# Minibinder variants against a Pseudomonadaceae DNA-binding protein

Target, a DNA-binding protein from Pseudomonadaceae: MNADHLADTLAVLRKLAQGIDPRHNSPLAVDDPCQTPEVIRALFHAIHALEMPAPKPRALPQQAGKPWQAEEEAVLLQRFEAGETVAAIAREHGRTTGGIRSRLKYLGKL

Starting binder: MSLEEIAEEDFREIELRFRQASARGPELLRRYIEVIVDIIALYNPEFSPREIERVFERVVRRLLAQ

Structure prediction before any mutation:
């Protein structure tokens, strides 16, 4: 979603969350579904999620730089011994290729 | 900004809904309070949910009485 589309989306969601009909900028009817507490909660959670800073466009894998757990190391070794490429392993583990190579080197496999 | 100031600002943004809920009964008002407490906690993670609830309920009672 590009920045202009996101801004338009947020504007519509904010009006609904505030109890405003975005078609006329008038208050929502008392019985409107968006007056339901559960719908209001959902609207604000969606707004919050959309307002969070986006990861970089080429976002770092979610585990980049995080410590290795023994369970993950065991899986890494199984995949490496099975012949998976470092690039495939990096994708599956949510880590950089450099991180995979570094760990394999530490473990004596490279 | 203090938690009471945050709570008052959030009440003012949807004040019509709180007044309508209060007129319709205490159960609906309580449901709205619970939702807004959750939302305040979402946007203000430095405050505990229990403190947020205590402060927001106090603010709502004060402002609805006006």
């Amino acid at each position: 979603m590009n920045a202009d589309h996101l801004a338009d989306t947020l504007a519509v969601l904010r009006k609904l969350a505030q109890g405003i009909d975005p078609r006329h900028n008038s208050p929502l009817a008392v019985d409107d579904p968006c007056q339901t507490p559960e719908v209001i909660r959902a609207l604000f959670h969606a707004i919050h999620a959309l307002e969070m800073p986006a990861p970089k466009p080429r976002a770092l894998p979610q585990q980049a730089g995080k410590p290795w757990q023994a369970e993950e190391e065991a899986v890494l070794l199984q995949r490496f011994e099975a012949g998976e490429t470092v690039a495939a392993i990096a994708r599956e583990h949510g880590r950089t290729t450099g991180g995979i190579r570094s760990r394999l080197k530490y473990l004596g496999k490279l | 900004m203090s938690l009471e100031e945050i709570a008052e600002e959030d009440f003012r943004e949807i004040e019509l809904r709180f007044r309508q809920a209060s007129a319709r009964g205490p159960e609906l008002l309580r449901r709205y309070i619970e939702v807004i407490v959750d939302i305040i906690a979402l946007y203000n993670p430095e405050f505990s949910p229990r403190e947020i609830e205590r402060v927001f309920e106090r603010v709502v009672r004060r402002l609805l009485a006006q």

All structures and outcomes here are predicted computationally, not measured by experiment.

## Helix 2 and the edges of the interface

The binder mutation p.Tyr32Asn ranks lower than the starting design, which serves as the reference until a variant outranks it. Tyr32, on binder helix 2, lies against target Pro37 and Ile40 and hydrogen-bonds to the backbone of target Gln35. The variant has no reliable pose, but a small polar asparagine probably covers this nonpolar patch poorly.

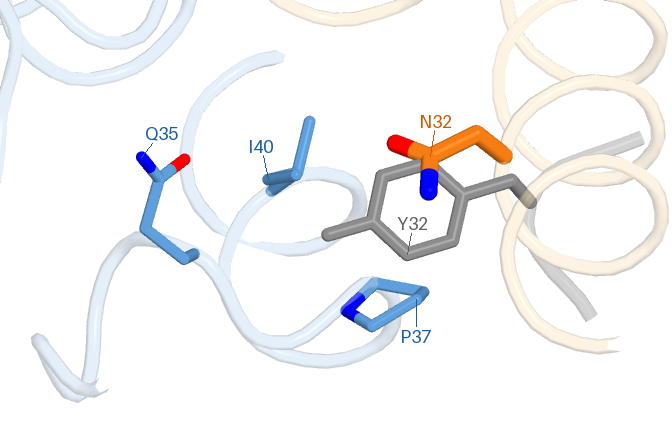
Close-up of p.Tyr32Asn, with the old side chain gray, the new one orange, and target Gln35, Pro37 and Ile40 blue. Throughout, dashed lines are the polar contacts of just the one model drawn; the text follows the consensus of the predictions, so the two can differ.

With p.Leu16Arg + p.Tyr43Lys, predicted affinity is about unchanged, and the reference stays. On binder helix 1, Leu16 only grazes target Pro27, whereas arginine hydrogen-bonds to the backbone of target Gly19. On helix 2, Tyr43 rests on target His48 and hydrogen-bonds to its backbone and to target Glu51, while lysine merely brushes His48. The gain and loss may cancel, or both may be small.

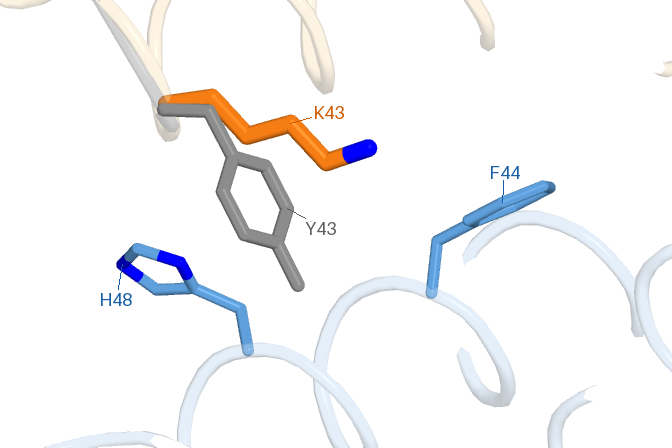
The p.Tyr43Lys site near target Phe44 and His48, with the old binder laid onto the new pose.

The calculation disfavors p.Tyr32Val. Valine is hydrophobic, but it lacks both the ring that covers target Pro37 and Ile40 and the hydroxyl that reaches the target Gln35 backbone. Its own contacts cannot be modelled with confidence, though the result suggests that nonpolar character alone is not enough here.

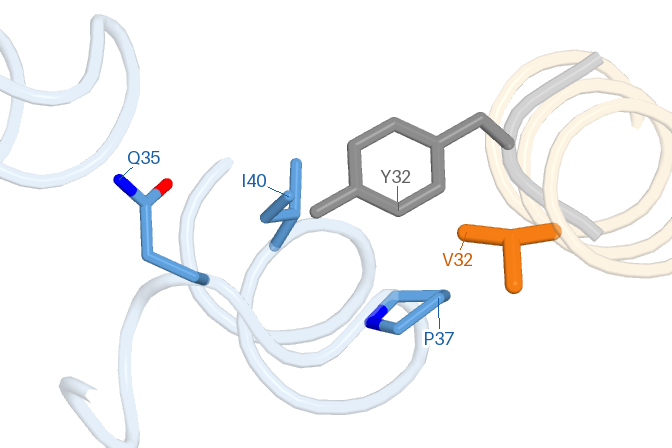
The p.Tyr32Val variant laid onto the reference pose, beside target Gln35, Pro37 and Ile40.

Predicted affinity falls with p.Asp38Thr. Asp38, on binder helix 2, forms a salt bridge with target Arg41 and a hydrogen bond with target His45. The variant's placement is uncertain, but neutral threonine cannot supply the charge pairing, which is a likely cause.

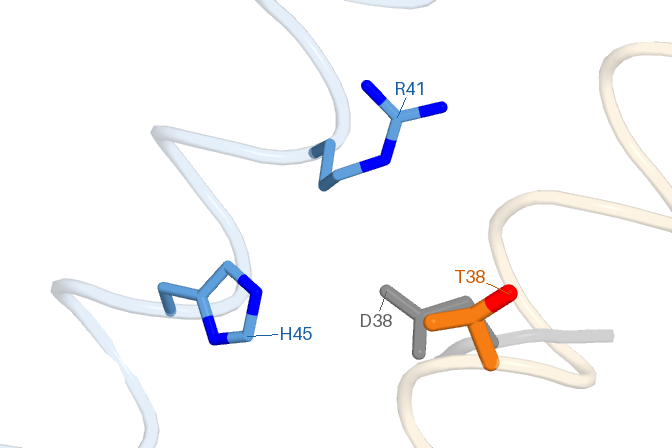
Close-up of p.Asp38Thr with target Arg41 and His45.

The p.Arg24Ile variant is inferior by the score. Arg24, on binder helix 1, makes only glancing contact with target Val30, and the isoleucine version yields no dependable complex. So faint a contact does not explain the result.

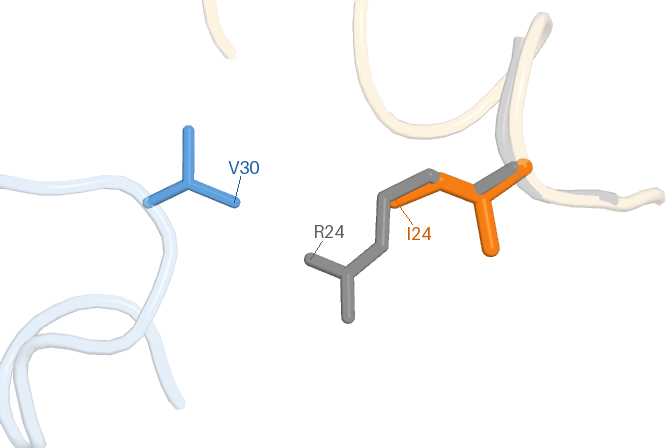
The p.Arg24Ile variant laid onto the reference pose, near target Val30.

By the model, p.Leu16Gln + p.Leu42Glu is less likely to bind. Binder Leu16 hardly meets target Pro27, but Leu42 on helix 2 sits against target His45 and His48. A carboxylate may be costly where leucine shields those rings from water. With paired mutations and no trustworthy pose, however, neither can be singled out.

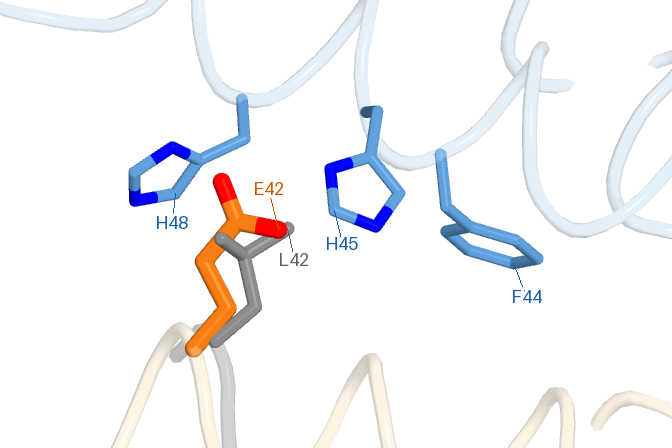
The p.Leu42Glu site with target Phe44, His45 and His48, the variant laid onto the reference pose.

The pair p.Tyr32Phe + p.Glu34Asp ranks lower. Phenylalanine retains a ring that could cover target Pro37 and Ile40, but has no hydroxyl for the target Gln35 backbone. Aspartate shortens binder Glu34, a helix 2 residue that only skims target Arg41. The variant cannot be placed reliably, and this comparison does not separate the mutations.

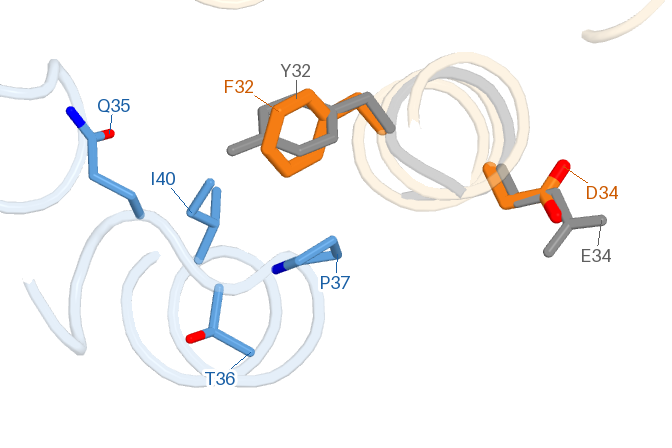
The p.Tyr32Phe + p.Glu34Asp variant laid onto the reference pose, with target Gln35, Thr36, Pro37 and Ile40.

## Around target Phe44 and His48

With p.Ile14His, predicted affinity rises sharply, and this variant becomes the reference. Ile14, on binder helix 1, scarcely reaches target Ala17 and Gln18, whereas histidine settles against target Phe44. Binder Arg17 meanwhile gives up its hydrogen bond to the backbone of target Leu16. A flat, partly polar ring plausibly suits a site bordered by both an aromatic side chain and a glutamine.

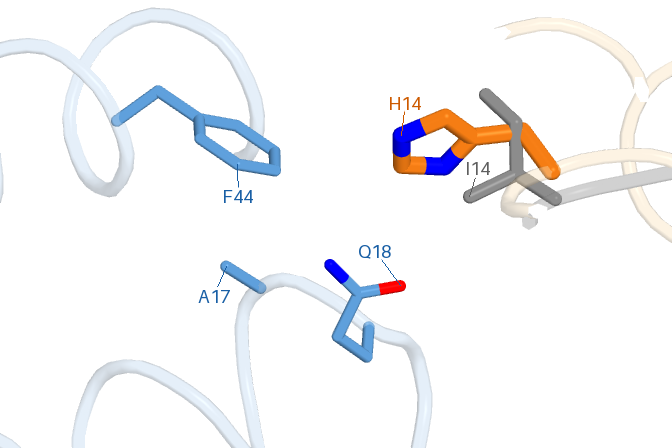
The p.Ile14His site with target Ala17, Gln18 and Phe44, the old binder laid onto the new pose.

The calculation strongly disfavors p.Asp38Ala + p.Tyr43Arg. In the reference, binder Asp38 pairs with target Arg41, and binder Tyr43 lies on target His48 while hydrogen-bonding to target Glu51. No credible pose emerges for the variant. Losing the salt bridge would fit the threonine result at position 38, but exchanging the tyrosine ring for a flexible cation may also contribute.

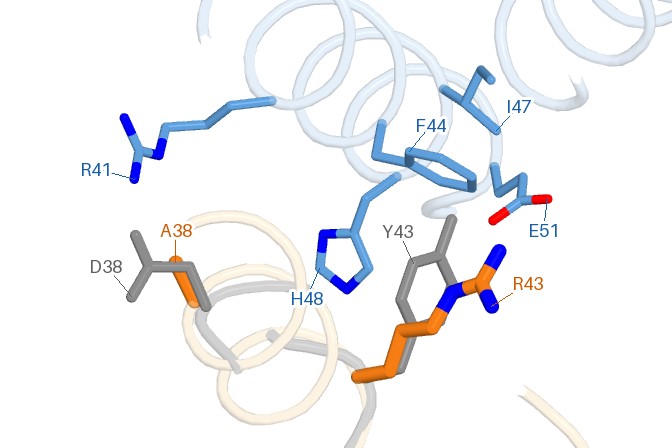
The p.Asp38Ala + p.Tyr43Arg variant laid onto the reference pose, with target Arg41, Phe44, Ile47, His48 and Glu51.

The p.Pro45Tyr variant ranks far lower. Pro45 sits in a binder loop, in marginal contact with target Thr85, Ala88 and Arg91, and the tyrosine version has no settled pose. These contacts explain little. Proline may hold the loop in shape, or tyrosine may be too bulky for the space.

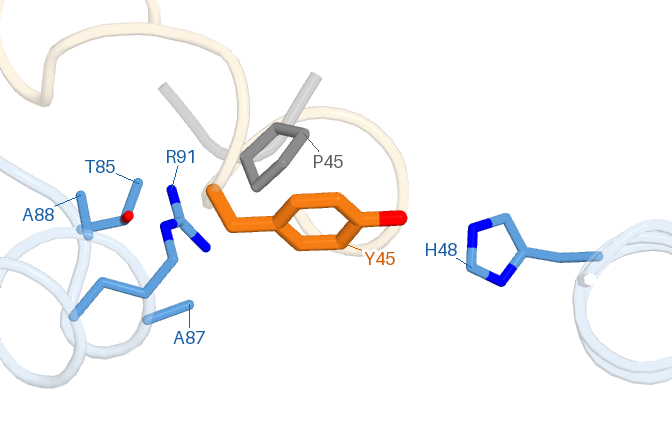
The p.Pro45Tyr variant laid onto the reference pose, near target His48, Thr85, Ala87, Ala88 and Arg91.

The p.Asp10Trp variant is superior by the score and becomes the reference, carrying His14 with it. Asp10, on binder helix 1, has no lasting contact with the target, while tryptophan lies against target Phe44. Binder His14, Leu16 and Gln20 also gain packing against target Gln18, Pro27 and Val30, respectively. The broad indole probably buries the phenyl ring as aspartate cannot, and may help seat the rest of the helix.

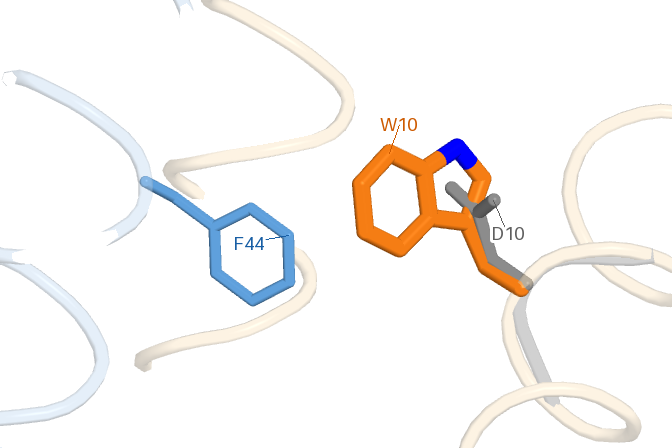
The p.Asp10Trp site beside target Phe44, with the old binder laid onto the new pose.

For p.Val35Ala + p.Tyr43Met, predicted affinity falls. Val35, on binder helix 2, spans target Pro37, Ile40 and Arg41, but alanine reaches only Pro37. Methionine leans on target Phe44, abandoning the tyrosine's contacts with target His48 and Glu51. Elsewhere, binder Leu28 gains contact with target Pro37, and binder Asp38 with target Arg41 and His45, while helix 1 loses contacts with target Gln18 and Pro27. Thinner central packing is a plausible cause, although neither mutation is tested alone.

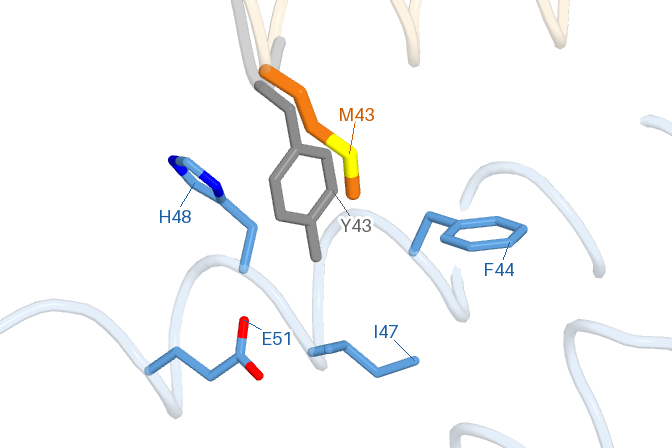
Close-up of p.Tyr43Met with target Phe44, Ile47, His48 and Glu51.

The reversion p.His14Ile is much less likely to bind, by the model. Here isoleucine touches target Gln18 and Phe44 just as histidine does, so simply reaching Phe44 cannot explain the preference. Binder Arg17 gains contacts with target Leu16, Gln18 and Gly19, while binder Gln20, Tyr32 and Tyr43 lose packing against target Val30, Gln35 and Glu51, respectively. Histidine's shape or polarity may give a better overall fit.

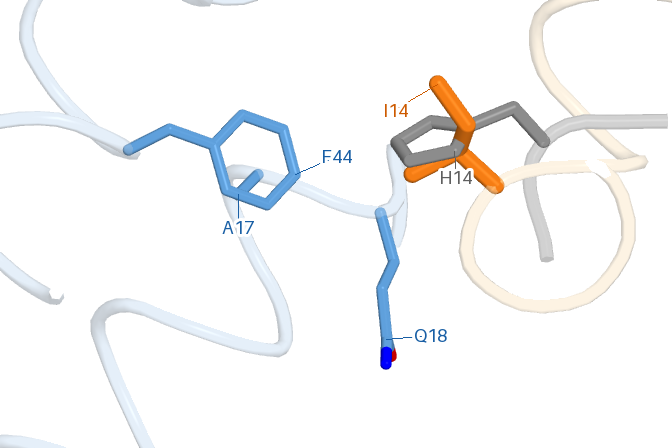
Close-up of p.His14Ile with target Ala17, Gln18 and Phe44.

## Around target Ile40 and Arg41

Predicted affinity falls steeply with p.Ile39Glu. Ile39, on binder helix 2, nestles against target Arg41 and Phe44. Glutamate still meets Phe44 and hydrogen-bonds to target His48, but the binder shifts. Its Trp10 and Glu13 now engage target Arg91, while its His14 leaves target Phe44 and its Leu42 leaves target His45. A charge appears to be poorly tolerated in this nonpolar region, despite the new polar contacts.

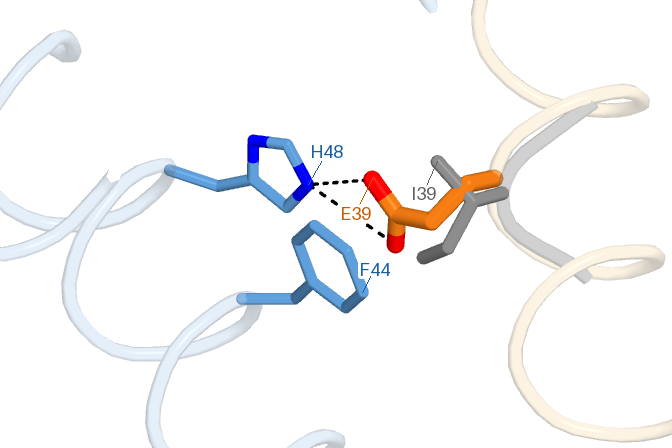
The p.Ile39Glu site with target Phe44 and His48, the old binder laid onto the new pose.

On its own, p.Glu34Asp ranks about level with the reference and is not carried forward. Either acid makes only fleeting contact with target Arg41, so side-chain length seems unimportant. This points toward p.Tyr32Phe as the cost in the earlier pair, although the surrounding binder has since changed.

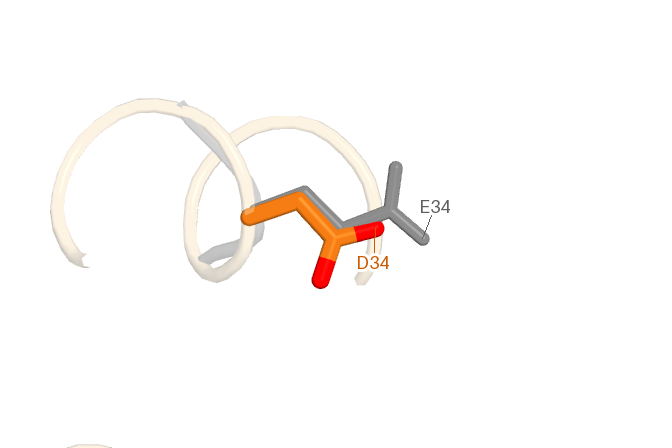
Close-up of p.Glu34Asp, with no target residue near enough to be drawn.

The p.Arg17Trp variant is far inferior by the score. Arg17, on binder helix 1, lies along target Ile40 and hydrogen-bonds to target Gln35 and the target Ala17 backbone. Tryptophan keeps the Ile40 and Gln35 contacts but loses the backbone bond. Binder Glu13, Leu16 and Tyr32 also lose interactions with target Gln18, Pro27 and Gln35, respectively. Arginine's slender chain and branching donor group probably bridge this site better than a rigid indole can.

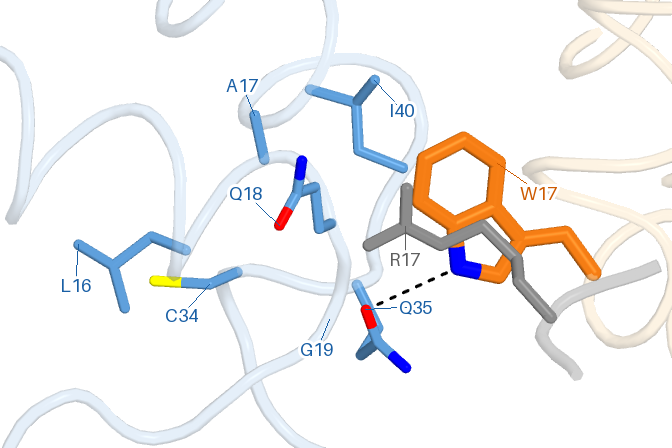
Close-up of p.Arg17Trp with target residues including Leu16, Ala17, Gln18, Gln35 and Ile40.

The calculation favors p.Tyr32Phe + p.Ile36Phe, which becomes the reference. Binder Phe32 still covers target Pro37 and Ile40 but no longer engages target Gln35. On the same binder helix, Ile36 has no consistent target contact, whereas Phe36 reaches target Ile40. Binder Glu13, Leu16 and Arg24 lose contacts with target Gln18, Pro27 and Val30, respectively. Fuller burial of Ile40 may outweigh these losses, but p.Ile36Phe is not tested alone, so the gain belongs to the pair.

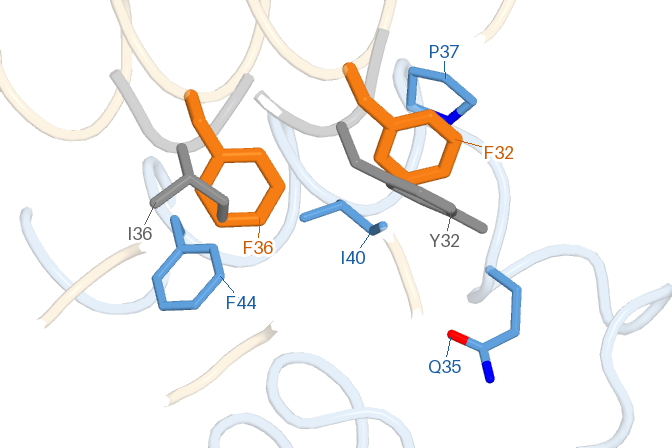
Close-up of p.Tyr32Phe + p.Ile36Phe with target Gln35, Pro37, Ile40 and Phe44.

## The whole interface

The best design carries p.Asp10Trp + p.Ile14His + p.Tyr32Phe + p.Ile36Phe. It ranks far higher than the start, and its interface is predicted with confidence.

Final binder: MSLEEIAEEWFREHELRFRQASARGPELLRRFIEVFVDIIALYNPEFSPREIERVFERVVRRLLAQ

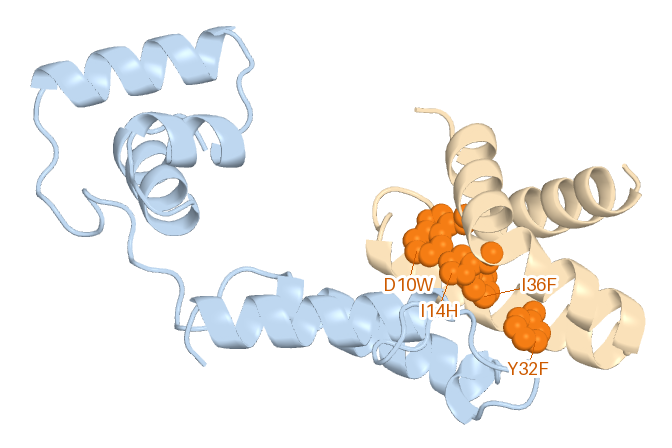
The final complex, with the target pale blue, the binder pale orange and the side chains that differ from the start as orange spheres.

The predictions favor a binder that covers target Pro37, Ile40 and Phe44 with rings and nonpolar side chains. On binder helix 1, that means tryptophan at position 10 and especially histidine at 14, both against Phe44. On helix 2, it means aromatic rings at 32 and 36, favored as a phenylalanine pair, supported by aliphatic Leu28, Val35, Ile39 and Leu42.

Around this core, the predictions favor matched polar groups: binder Arg17 for target Gln35 and the Ala17 backbone, and binder Asp38 for target Arg41. The best design also pairs its Arg31 with target Glu38, a contact no mutation tests, and sets its Tyr43 against target His48 and Glu51, although lysine is tolerated there alongside p.Leu16Arg.

By the model, the binder changes to avoid are a small side chain at 32, isoleucine at 14, tryptophan at 17, loss of the acid at 38, and glutamate at 39 or possibly 42. Isoleucine at 24 and tyrosine at 45 are also disfavored, so a residue with little target contact is not necessarily free to change.